User: The site on this Burkholderia M35 family metallo-endopeptidase mixes aromatic and other nonpolar side chains with charges of both signs, many on loops. How should a minibinder meet such a surface?

Target: MTNRQFRITASRLLKWSIILVERRITDLKRYDKTTKDRMIYWFNRCDENTRQYLLDGFSRHLSILKTLTPHHFVRSDPNLDRILGCVPNMVDIDNEAAHVCGPNTERRLISIAMKFCTGLRDQNMFGDSRLSTVIHEVTHFVDTFGSSDPRYGLDPTAAAWARANPDQALRNADTLTGFVIYGEKLFAE

Starting binder: DDDDDDDDDDDDDEEEERKEEEFEDFEEDFEDFLLIFKFLAENNFWYQATLLLKMFLEELKKFLSR

Here is the predicted structure of the unmutated complex.
């Protein structure tokens, strides 16, 4: 992928991320049966406290997405991780799509690994994609959800895990991401 | 005889290629849908299967109206 192709792709992914997060915020504000069913599917709860938690977190997530540009996507580099104030994670580097330094809310860099460019589709209605990676990584910033990764996956077995572990699900990056993107499909304009 | 049609062909080819890529990408979603739906139905997860079907049909409707 050339630098130009990457910047075009990153710009589209940011636009798509904003569209989908805005849809979920609108859904959470309506708080209708469809929204409650989606909350139960991913979090095994649809109470007002959970609704407000998700609305607050996704509102901050959306605000951050709107500040990002293609230049916030950088090649993964352990030296950069140290500069940002985080410990590099060298475990399973070939299977990593991206990472962020959650505490560094000044730079907002998304460190891109090889899998993002060579191993993922731009979007996927029912699984991992470049789109899901962008939404996932932004949940890690301490001023969105400060999420962690107790369970990877966006498929029905991951959703079943999340329903069985509702307290962890609210802080699990892929559960939050699944709530946003599962079953969605966007087309280029 | 300075009528140059090559510029118009380039625009048409780019749009046609993009539409083919979108169709192929959606076909991958359809294949995934079939596998997941079969799994859910075989294990009697009917609520999840019905939700998946509804989601896919809504996106298929959008795709067909393009």
């Amino acid at each position: 992928m050339t630098n130009r192709q990457f910047r075009i792709t990153a710009s589209r992914l940011l636009k798509w991320s904003i569209i989908l997060v805005e849809r979920r915020i609108t859904d959470l504000k309506r708080y209708d049966k469809t929204t409650k069913d989606r909350m139960i599917y991913w979090f095994n709860r649809c109470d007002e406290n959970t609704r407000q938690y998700l609305l607050d977190g996704f509102s901050r997530h959306l605000s951050i997405l709107k500040t990002l540009t293609p230049h916030h996507f950088v090649r993964s580099d352990p030296n950069l991780d140290r500069i940002l104030g985080c410990v590099p994670n060298m475990v399973d580097i070939d299977n990593e799509a991206a990472h962020v330094c959650g505490p560094n809310t000044e730079r907002r860099l998304i460190s891109i690994a090889m899998k993002f460019c060579t191993g993922l589709r731009d979007q996927n209605m029912f699984g991992d994609s470049r789109l899901s990676t962008v939404i996932h990584e932004v949940t890690h910033f301490v001023d969105t959800f400060g999420s962690s990764d107790p369970r990877y996956g966006l498929d029905p077995t991951a959703a079943a895990w999340a329903r069985a572990n509702p307290d962890q699900a609210l802080r699990n990056a892929d559960t939050l991401t699944g709530f946003v993107i599962y079953g969605e499909k966007l087309f280029a304009e | 005889d300075d009528d140059d049609d090559d510029d118009d062909d380039d625009d048409d080819d780019e749009e046609e290629e993009r539409k083919e890529e979108e169709f192929e990408d959606f076909e991958e979603d359809f294949e995934d849908f079939l596998l997941i739906f079969k799994f859910l139905a075989e294990n009697n997860f009917w609520y999840q299967a019905t939700l998946l079907l509804k989601m896919f049909l809504e996106e298929l409707k959008k795709f067909l109206s393009r």

Reply: We can judge each trial against the baseline, meaning the best design so far. All structures and binding effects here are computed, not measured.

User: I only have budget for variants that improve binding. Does Asp32→Thr qualify?

Reply: It qualifies; predicted binding goes up. Asp32 forms a salt bridge with target Arg121, whereas threonine rests against target Phe126. Binder Asp25, Glu28 and Asp29 already pair with that arginine, so a nonpolar contact may be worth more than another charge. Thr32 enters the baseline.

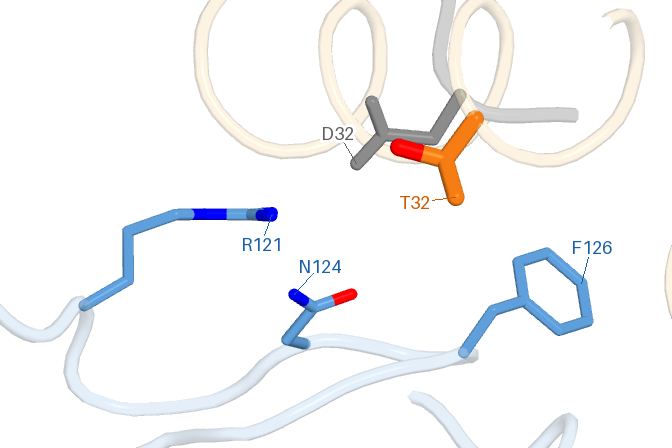
Asp32→Thr, with the old side chain gray, the new one orange, and target Arg121, Asn124 and Phe126 blue. Each close-up shows one of several predicted models, with close polar atoms joined by dashes; the text follows the consensus of the predictions, so the two can differ.

User: Before I order Phe26→Pro, does it hurt binding?

Reply: Yes, predicted binding suffers badly, and no reliable complex emerges. Phe26 lies against target Met125 and Lys185. Proline removes that ring and, lacking a backbone NH, probably disrupts the first helix.

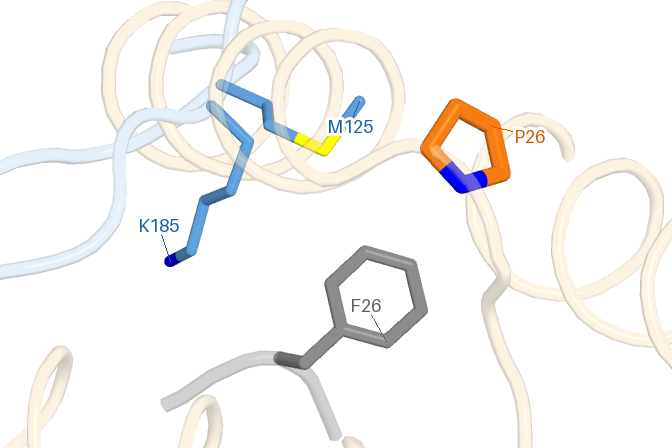
Phe26→Pro overlaid on the earlier pose, with target Met125 and Lys185.

User: True or false: Glu28→Ala, Met55→Leu and Arg66→Leu together would favor binding.

Reply: False; they are predicted to disfavor it strongly, leaving the binder's placement uncertain. In the baseline, Glu28 pairs with target Arg121, Met55 touches target Tyr182 and Gly183, and Arg66 meets target Phe187. Disturbing any of these could be responsible.

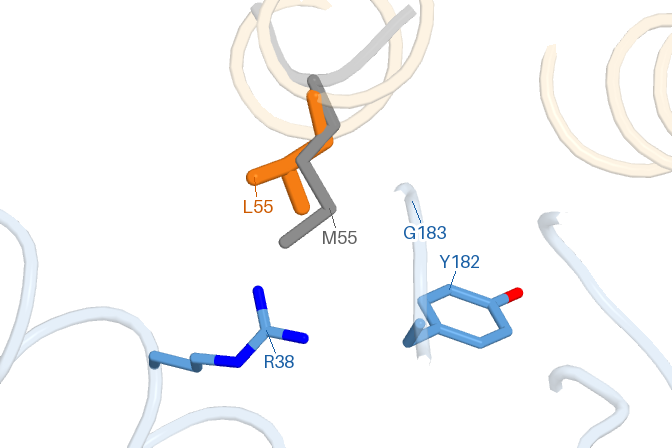
Met55→Leu overlaid on the earlier pose, with target Arg38, Tyr182 and Gly183.

User: Would Asp1→Glu, Glu22→Gln and Glu59→Ile be expected to raise or lower binding?

Reply: Neither; predicted binding barely moves, so the baseline stays. Position 1 makes no lasting contact, and Gln22 only grazes target Phe187, where Glu22 was seated. Ile59 keeps target Met125 and Lys185 while removing a negative charge near target Glu184, but binder Phe26 and Phe39 lose contacts. Gains and losses may cancel.

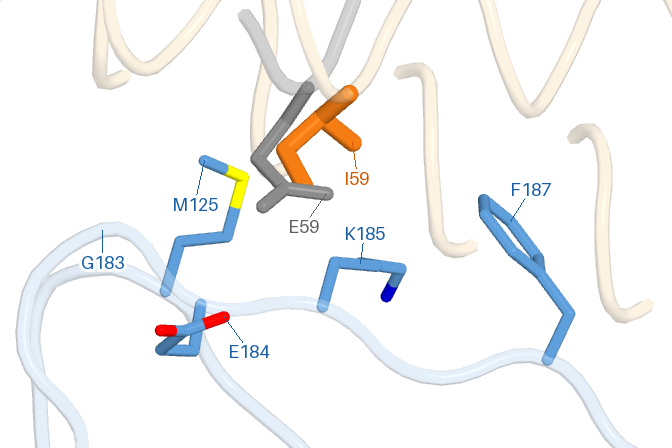
Glu59→Ile among target Met125, Glu184 and Lys185.

User: Could Asp1→Pro weaken the interaction?

Reply: Unlikely; it is predicted to stay similar. Neither residue engages the target steadily from this end of the chain, and Asp1 remains.

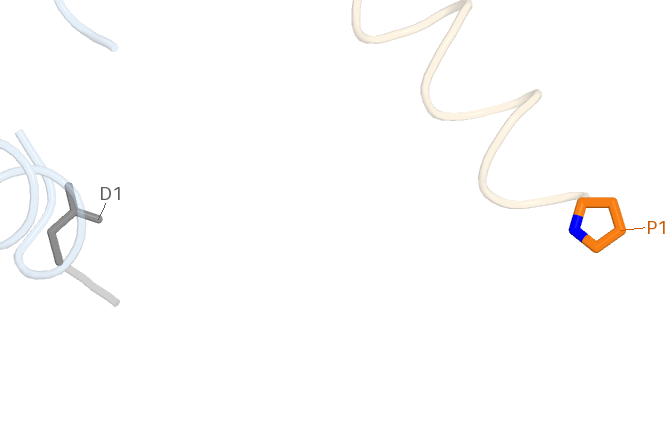
Asp1→Pro, with the old binder overlaid on the new pose and no target residue near enough to draw.

User: Explain briefly how Glu59→His changes binding.

Reply: It leaves modelled binding about as is and is not kept. Histidine retains target Met125 and Lys185 and trades target Glu184 for Phe187, while binder Phe26 and Gln48 lose contacts. Removing the acid here is apparently not enough.

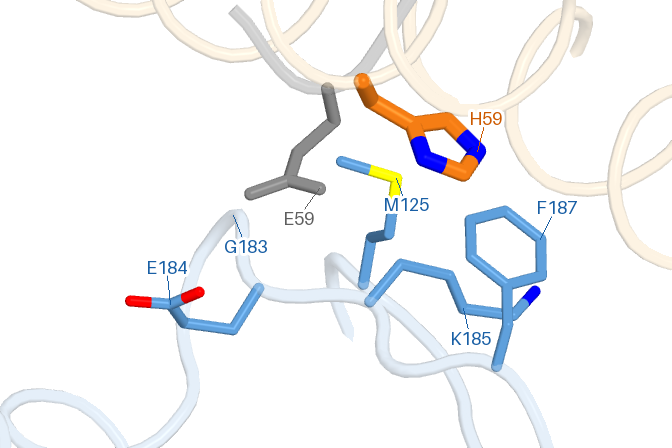
Glu59→His with target Met125, Glu184, Lys185 and Phe187.

User: Does Phe39→Ala earn a place in my budget?

Reply: It doesn't; predicted binding goes down. Phe39 leans on target Pro156, which alanine no longer holds, and binder Phe26, Tyr47 and Gln48 also lose contacts. Aromatic rings pair well with proline, so the missing ring plausibly explains the drop.

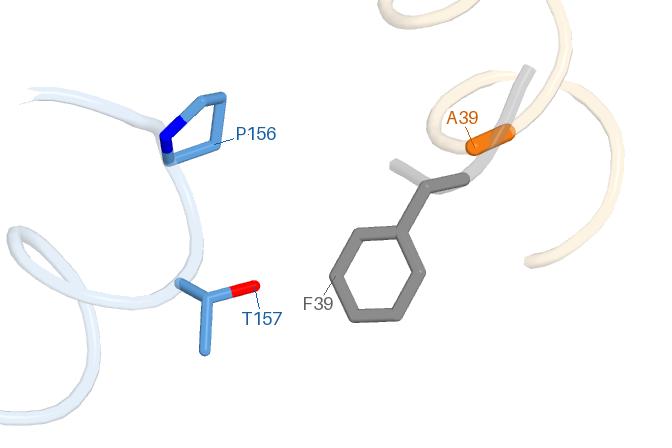
Phe39→Ala beside target Pro156 and Thr157.

User: Before Lys62→Asp goes on the order sheet, does it hurt binding?

Reply: Yes, computed binding suffers severely, with no dependable bound arrangement. Lys62 sits near the similarly charged target Arg23, so an acid might look attractive. The contacts don't explain this result.

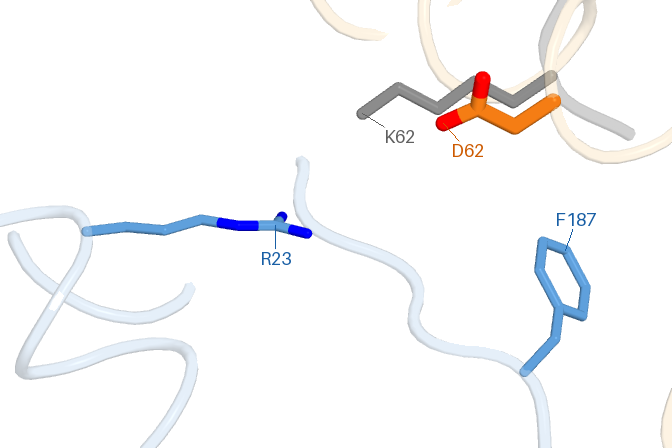
Lys62→Asp with target Arg23 and Phe187.

User: True or false: Glu22→Gly would favor binding.

Reply: False; predicted binding is far weaker, and the binder finds no convincing position. Glycine removes the side chain lying against target Phe187, and its flexibility may also loosen the first helix.

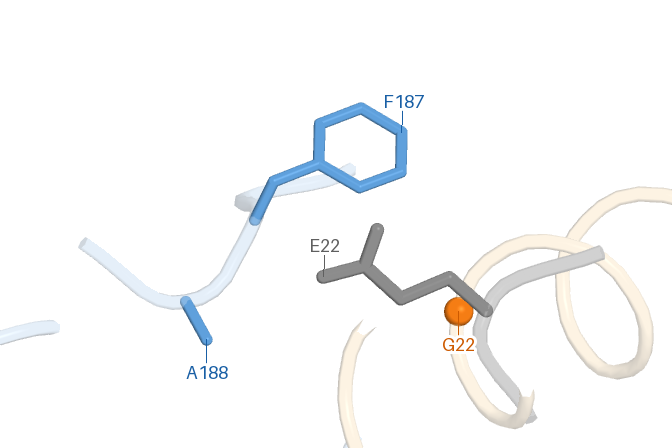
Glu22→Gly near target Phe187 and Ala188.

User: Should Glu59→Gln raise or lower binding?

Reply: Raise it, according to the prediction. Glutamine keeps the contacts with target Met125, Glu184 and Lys185, sheds the charge beside Glu184, and hydrogen-bonds to the target backbone at Gly183 and Lys185. Since the isoleucine and histidine variants also drop the acid without benefit, the amide's hydrogen bonds probably make the difference. Gln59 joins Thr32 in the baseline.

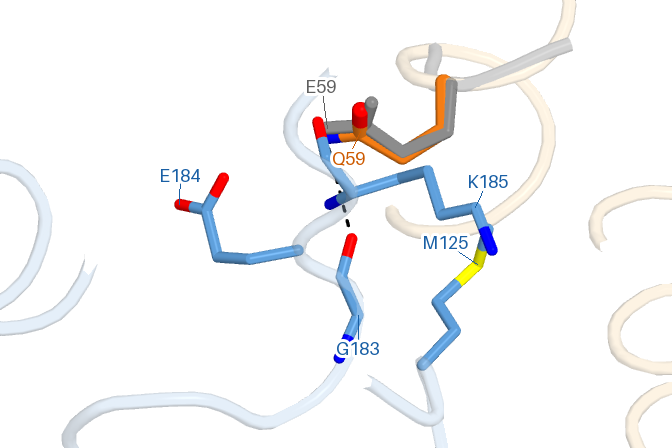
Glu59→Gln with target Met125, Gly183, Glu184 and Lys185.

User: Could Phe33→Ala, Phe63→Trp and Arg66→Lys weaken the interaction?

Reply: Yes, they are predicted to weaken it greatly. Position 33 still touches target Phe126, and positions 63 and 66 still touch target Phe187, but binder Asp25 loses its salt bridge to target Lys185. Alanine probably covers Phe126 less well, though this trial cannot isolate the cause.

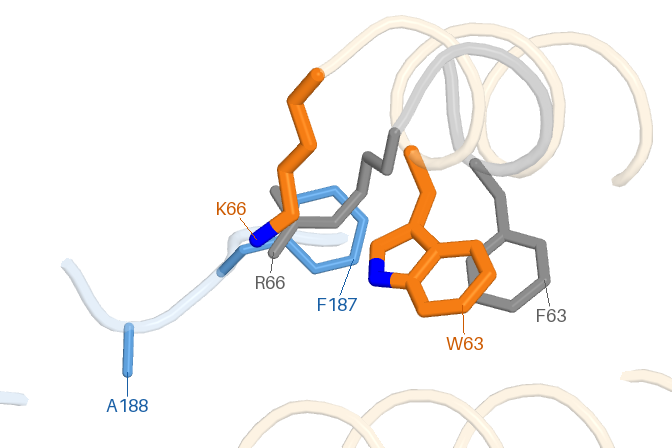
Arg66→Lys and Phe63→Trp beside target Phe187 and Ala188.

User: How do Ile36→Glu, Lys62→Met and Phe63→Leu change binding?

Reply: They erode predicted binding, and the binder shifts. Ile36 touches target Phe126 and Pro156; glutamate gives up Phe126 and hydrogen-bonds to target Tyr41 and Tyr182. Met62 reaches target Phe187 as Leu63 lets go of it. The new hydrogen bonds may not repay the lost packing and the cost of partly burying a charge.

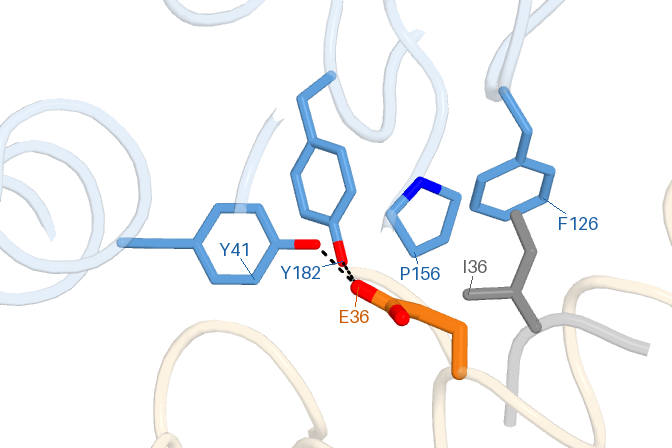
Ile36→Glu among target Tyr41, Phe126, Pro156 and Tyr182.

User: Does combining Glu28→Trp, Ile36→Tyr and Gln48→Trp qualify for my budget?

Reply: It doesn't; predicted binding falls steeply, with no trustworthy complex. Glu28's salt bridge to target Arg121 becomes impossible. Bulky rings may also crowd the places where Ile36 meets target Phe126 and Pro156, and Gln48 meets target Tyr41 and Arg163.

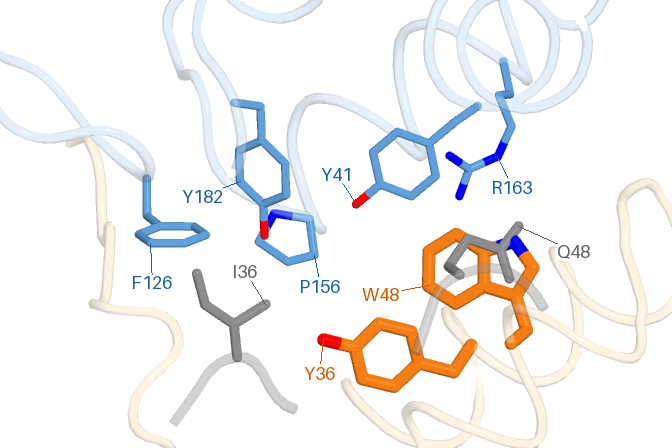
Gln48→Trp and Ile36→Tyr with target Tyr41, Phe126, Pro156, Arg163 and Tyr182.

User: Before I order Glu21→Gln, would it hurt?

Reply: Yes, modelled binding suffers, although neither residue has a lasting target contact. Binder Asp25 loses its salt bridge to target Lys185, and binder Asp29 its hydrogen bond to the target's Met125 backbone, while binder Gln59 gains one to target Glu184. The effect seems indirect, and its route is unclear.

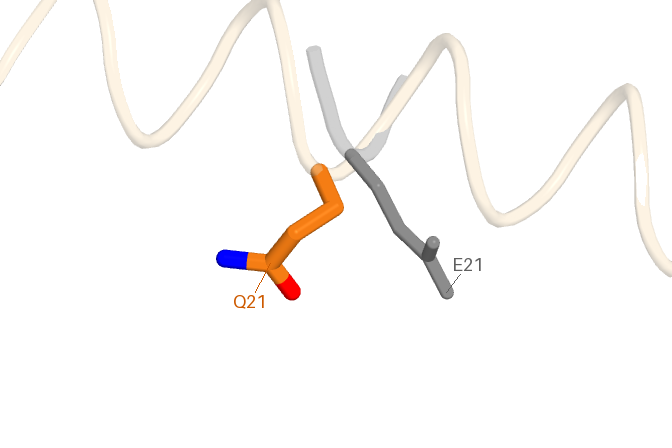
Glu21→Gln, with no target residue near enough to draw.

User: True or false: Gln48→Ala would favor binding.

Reply: False; it is expected to disfavor binding. Alanine still touches target Tyr41 but loses target Arg163, and binder Gln59 no longer nestles against target Gly183. Glutamine's reach seems useful here.

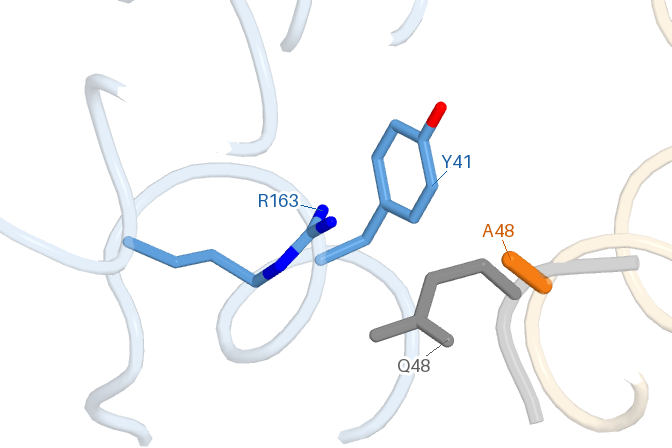
Gln48→Ala with target Tyr41 and Arg163.

User: Would Phe39→Tyr raise or lower binding?

Reply: Neither; predicted binding is essentially unchanged, and Phe39 stays. Tyrosine keeps target Pro156 and adds Thr157. Together with the alanine result, this suggests that the ring matters and the hydroxyl adds little.

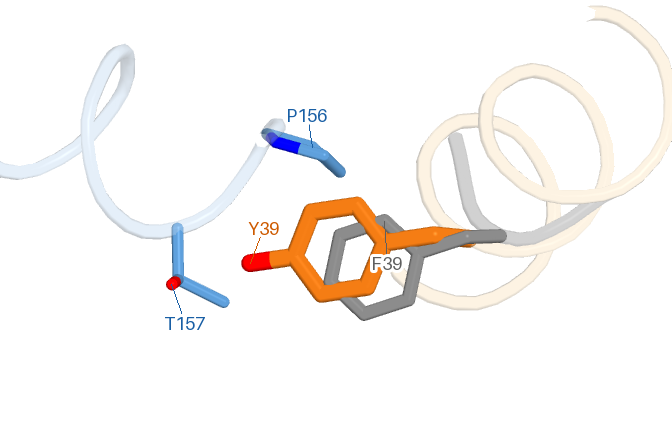
Phe39→Tyr beside target Pro156 and Thr157.

User: Could Gln48→Ala, Met55→Gln and Gln59→Asn weaken the interaction?

Reply: Yes, the prediction is weaker binding. Ala48 again loses target Arg163, and Gln55 only brushes target Tyr182 and Gly183, where methionine sat. The shorter Asn59 keeps the backbone hydrogen bond to target Gly183 but not to Lys185. Ala48 is unfavorable alone, so the others' share is uncertain.

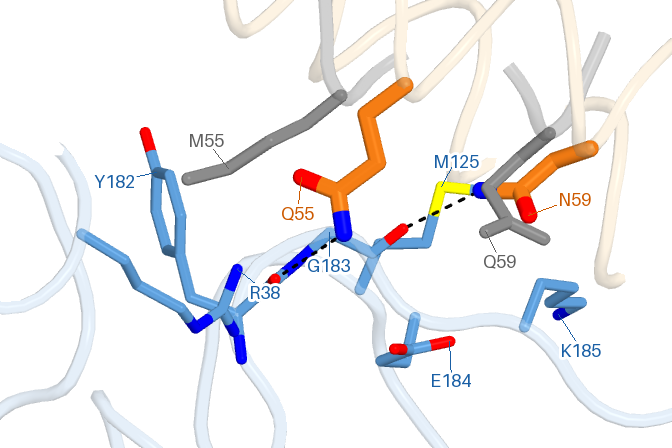
Gln59→Asn and Met55→Gln with target Met125, Tyr182, Gly183 and Lys185.

User: Explain how Ile36→His, Leu51→Phe and Lys62→Ala change binding.

Reply: They boost predicted binding, and all enter the baseline. His36 keeps target Phe126 and Pro156, adds target Asp155, and hydrogen-bonds to target Tyr182. Phe51 retains target Asp37 and Tyr41 and gains Arg38. Ala62 makes no steady contact but removes a positive charge near target Arg23. Any of these could help, even as binder Gln59 loses its hydrogen bond to target Lys185.

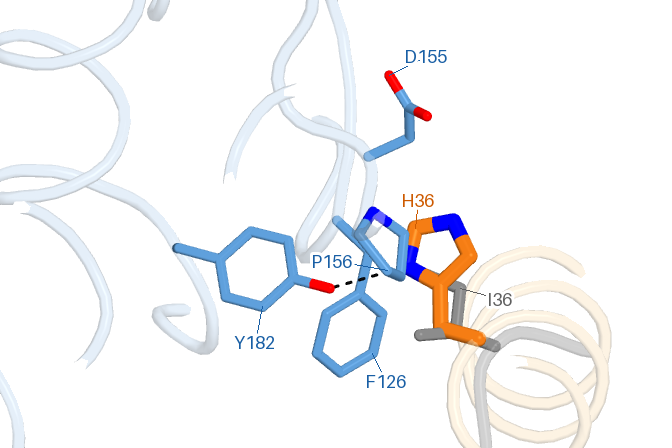
Ile36→His among target Phe126, Asp155, Pro156 and Tyr182.

User: Which design is best overall?

Reply: The one carrying Asp32→Thr, Ile36→His, Leu51→Phe, Glu59→Gln and Lys62→Ala. It is predicted to bind far better than the start, with a confidently modelled interface.

Final binder: DDDDDDDDDDDDDEEEERKEEEFEDFEEDFETFLLHFKFLAENNFWYQATFLLKMFLEQLKAFLSR

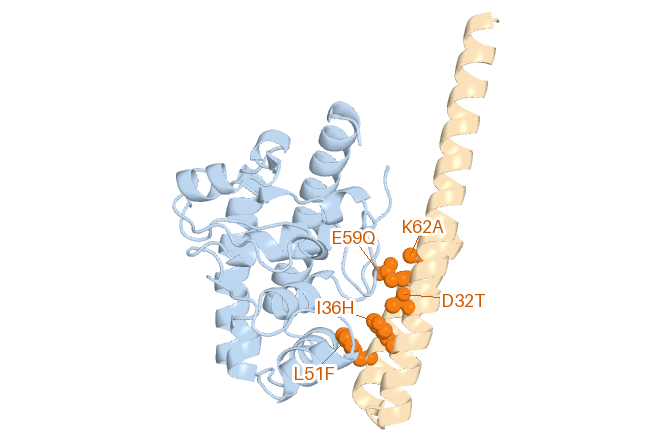
The final complex, with the target pale blue, the binder pale orange, and side chains that differ from the start as orange spheres.

User: What does this target want from a binder?

Reply: On the binder's first helix, the favored designs keep acids at 25, 28 and 29 facing the target's Arg121 and Lys185 region, with Phe26 on target Met125, and Thr32 and Phe33 on target Phe126. The predictions favor an aromatic ring at 39 against target Pro156. Histidine at 36 combines packing with a hydrogen bond, though its benefit appears only alongside Phe51 and Ala62.

On the second helix, they favor glutamine at 48 to reach target Arg163, and at 59 to hydrogen-bond to the target backbone at Gly183. Nonpolar residues at 51, 52, 55 and 56 cover target Tyr41, Phe126 and Tyr182, while binder Glu22, Phe63 and Arg66 surround target Phe187.

The predictions argue against proline at 26, glycine at 22, alanine at 39 or 48, aspartate at 62, and glutamine at 21, even though that last position has no steady contact. They also disfavor adding bulky rings at 28, 36 and 48 together.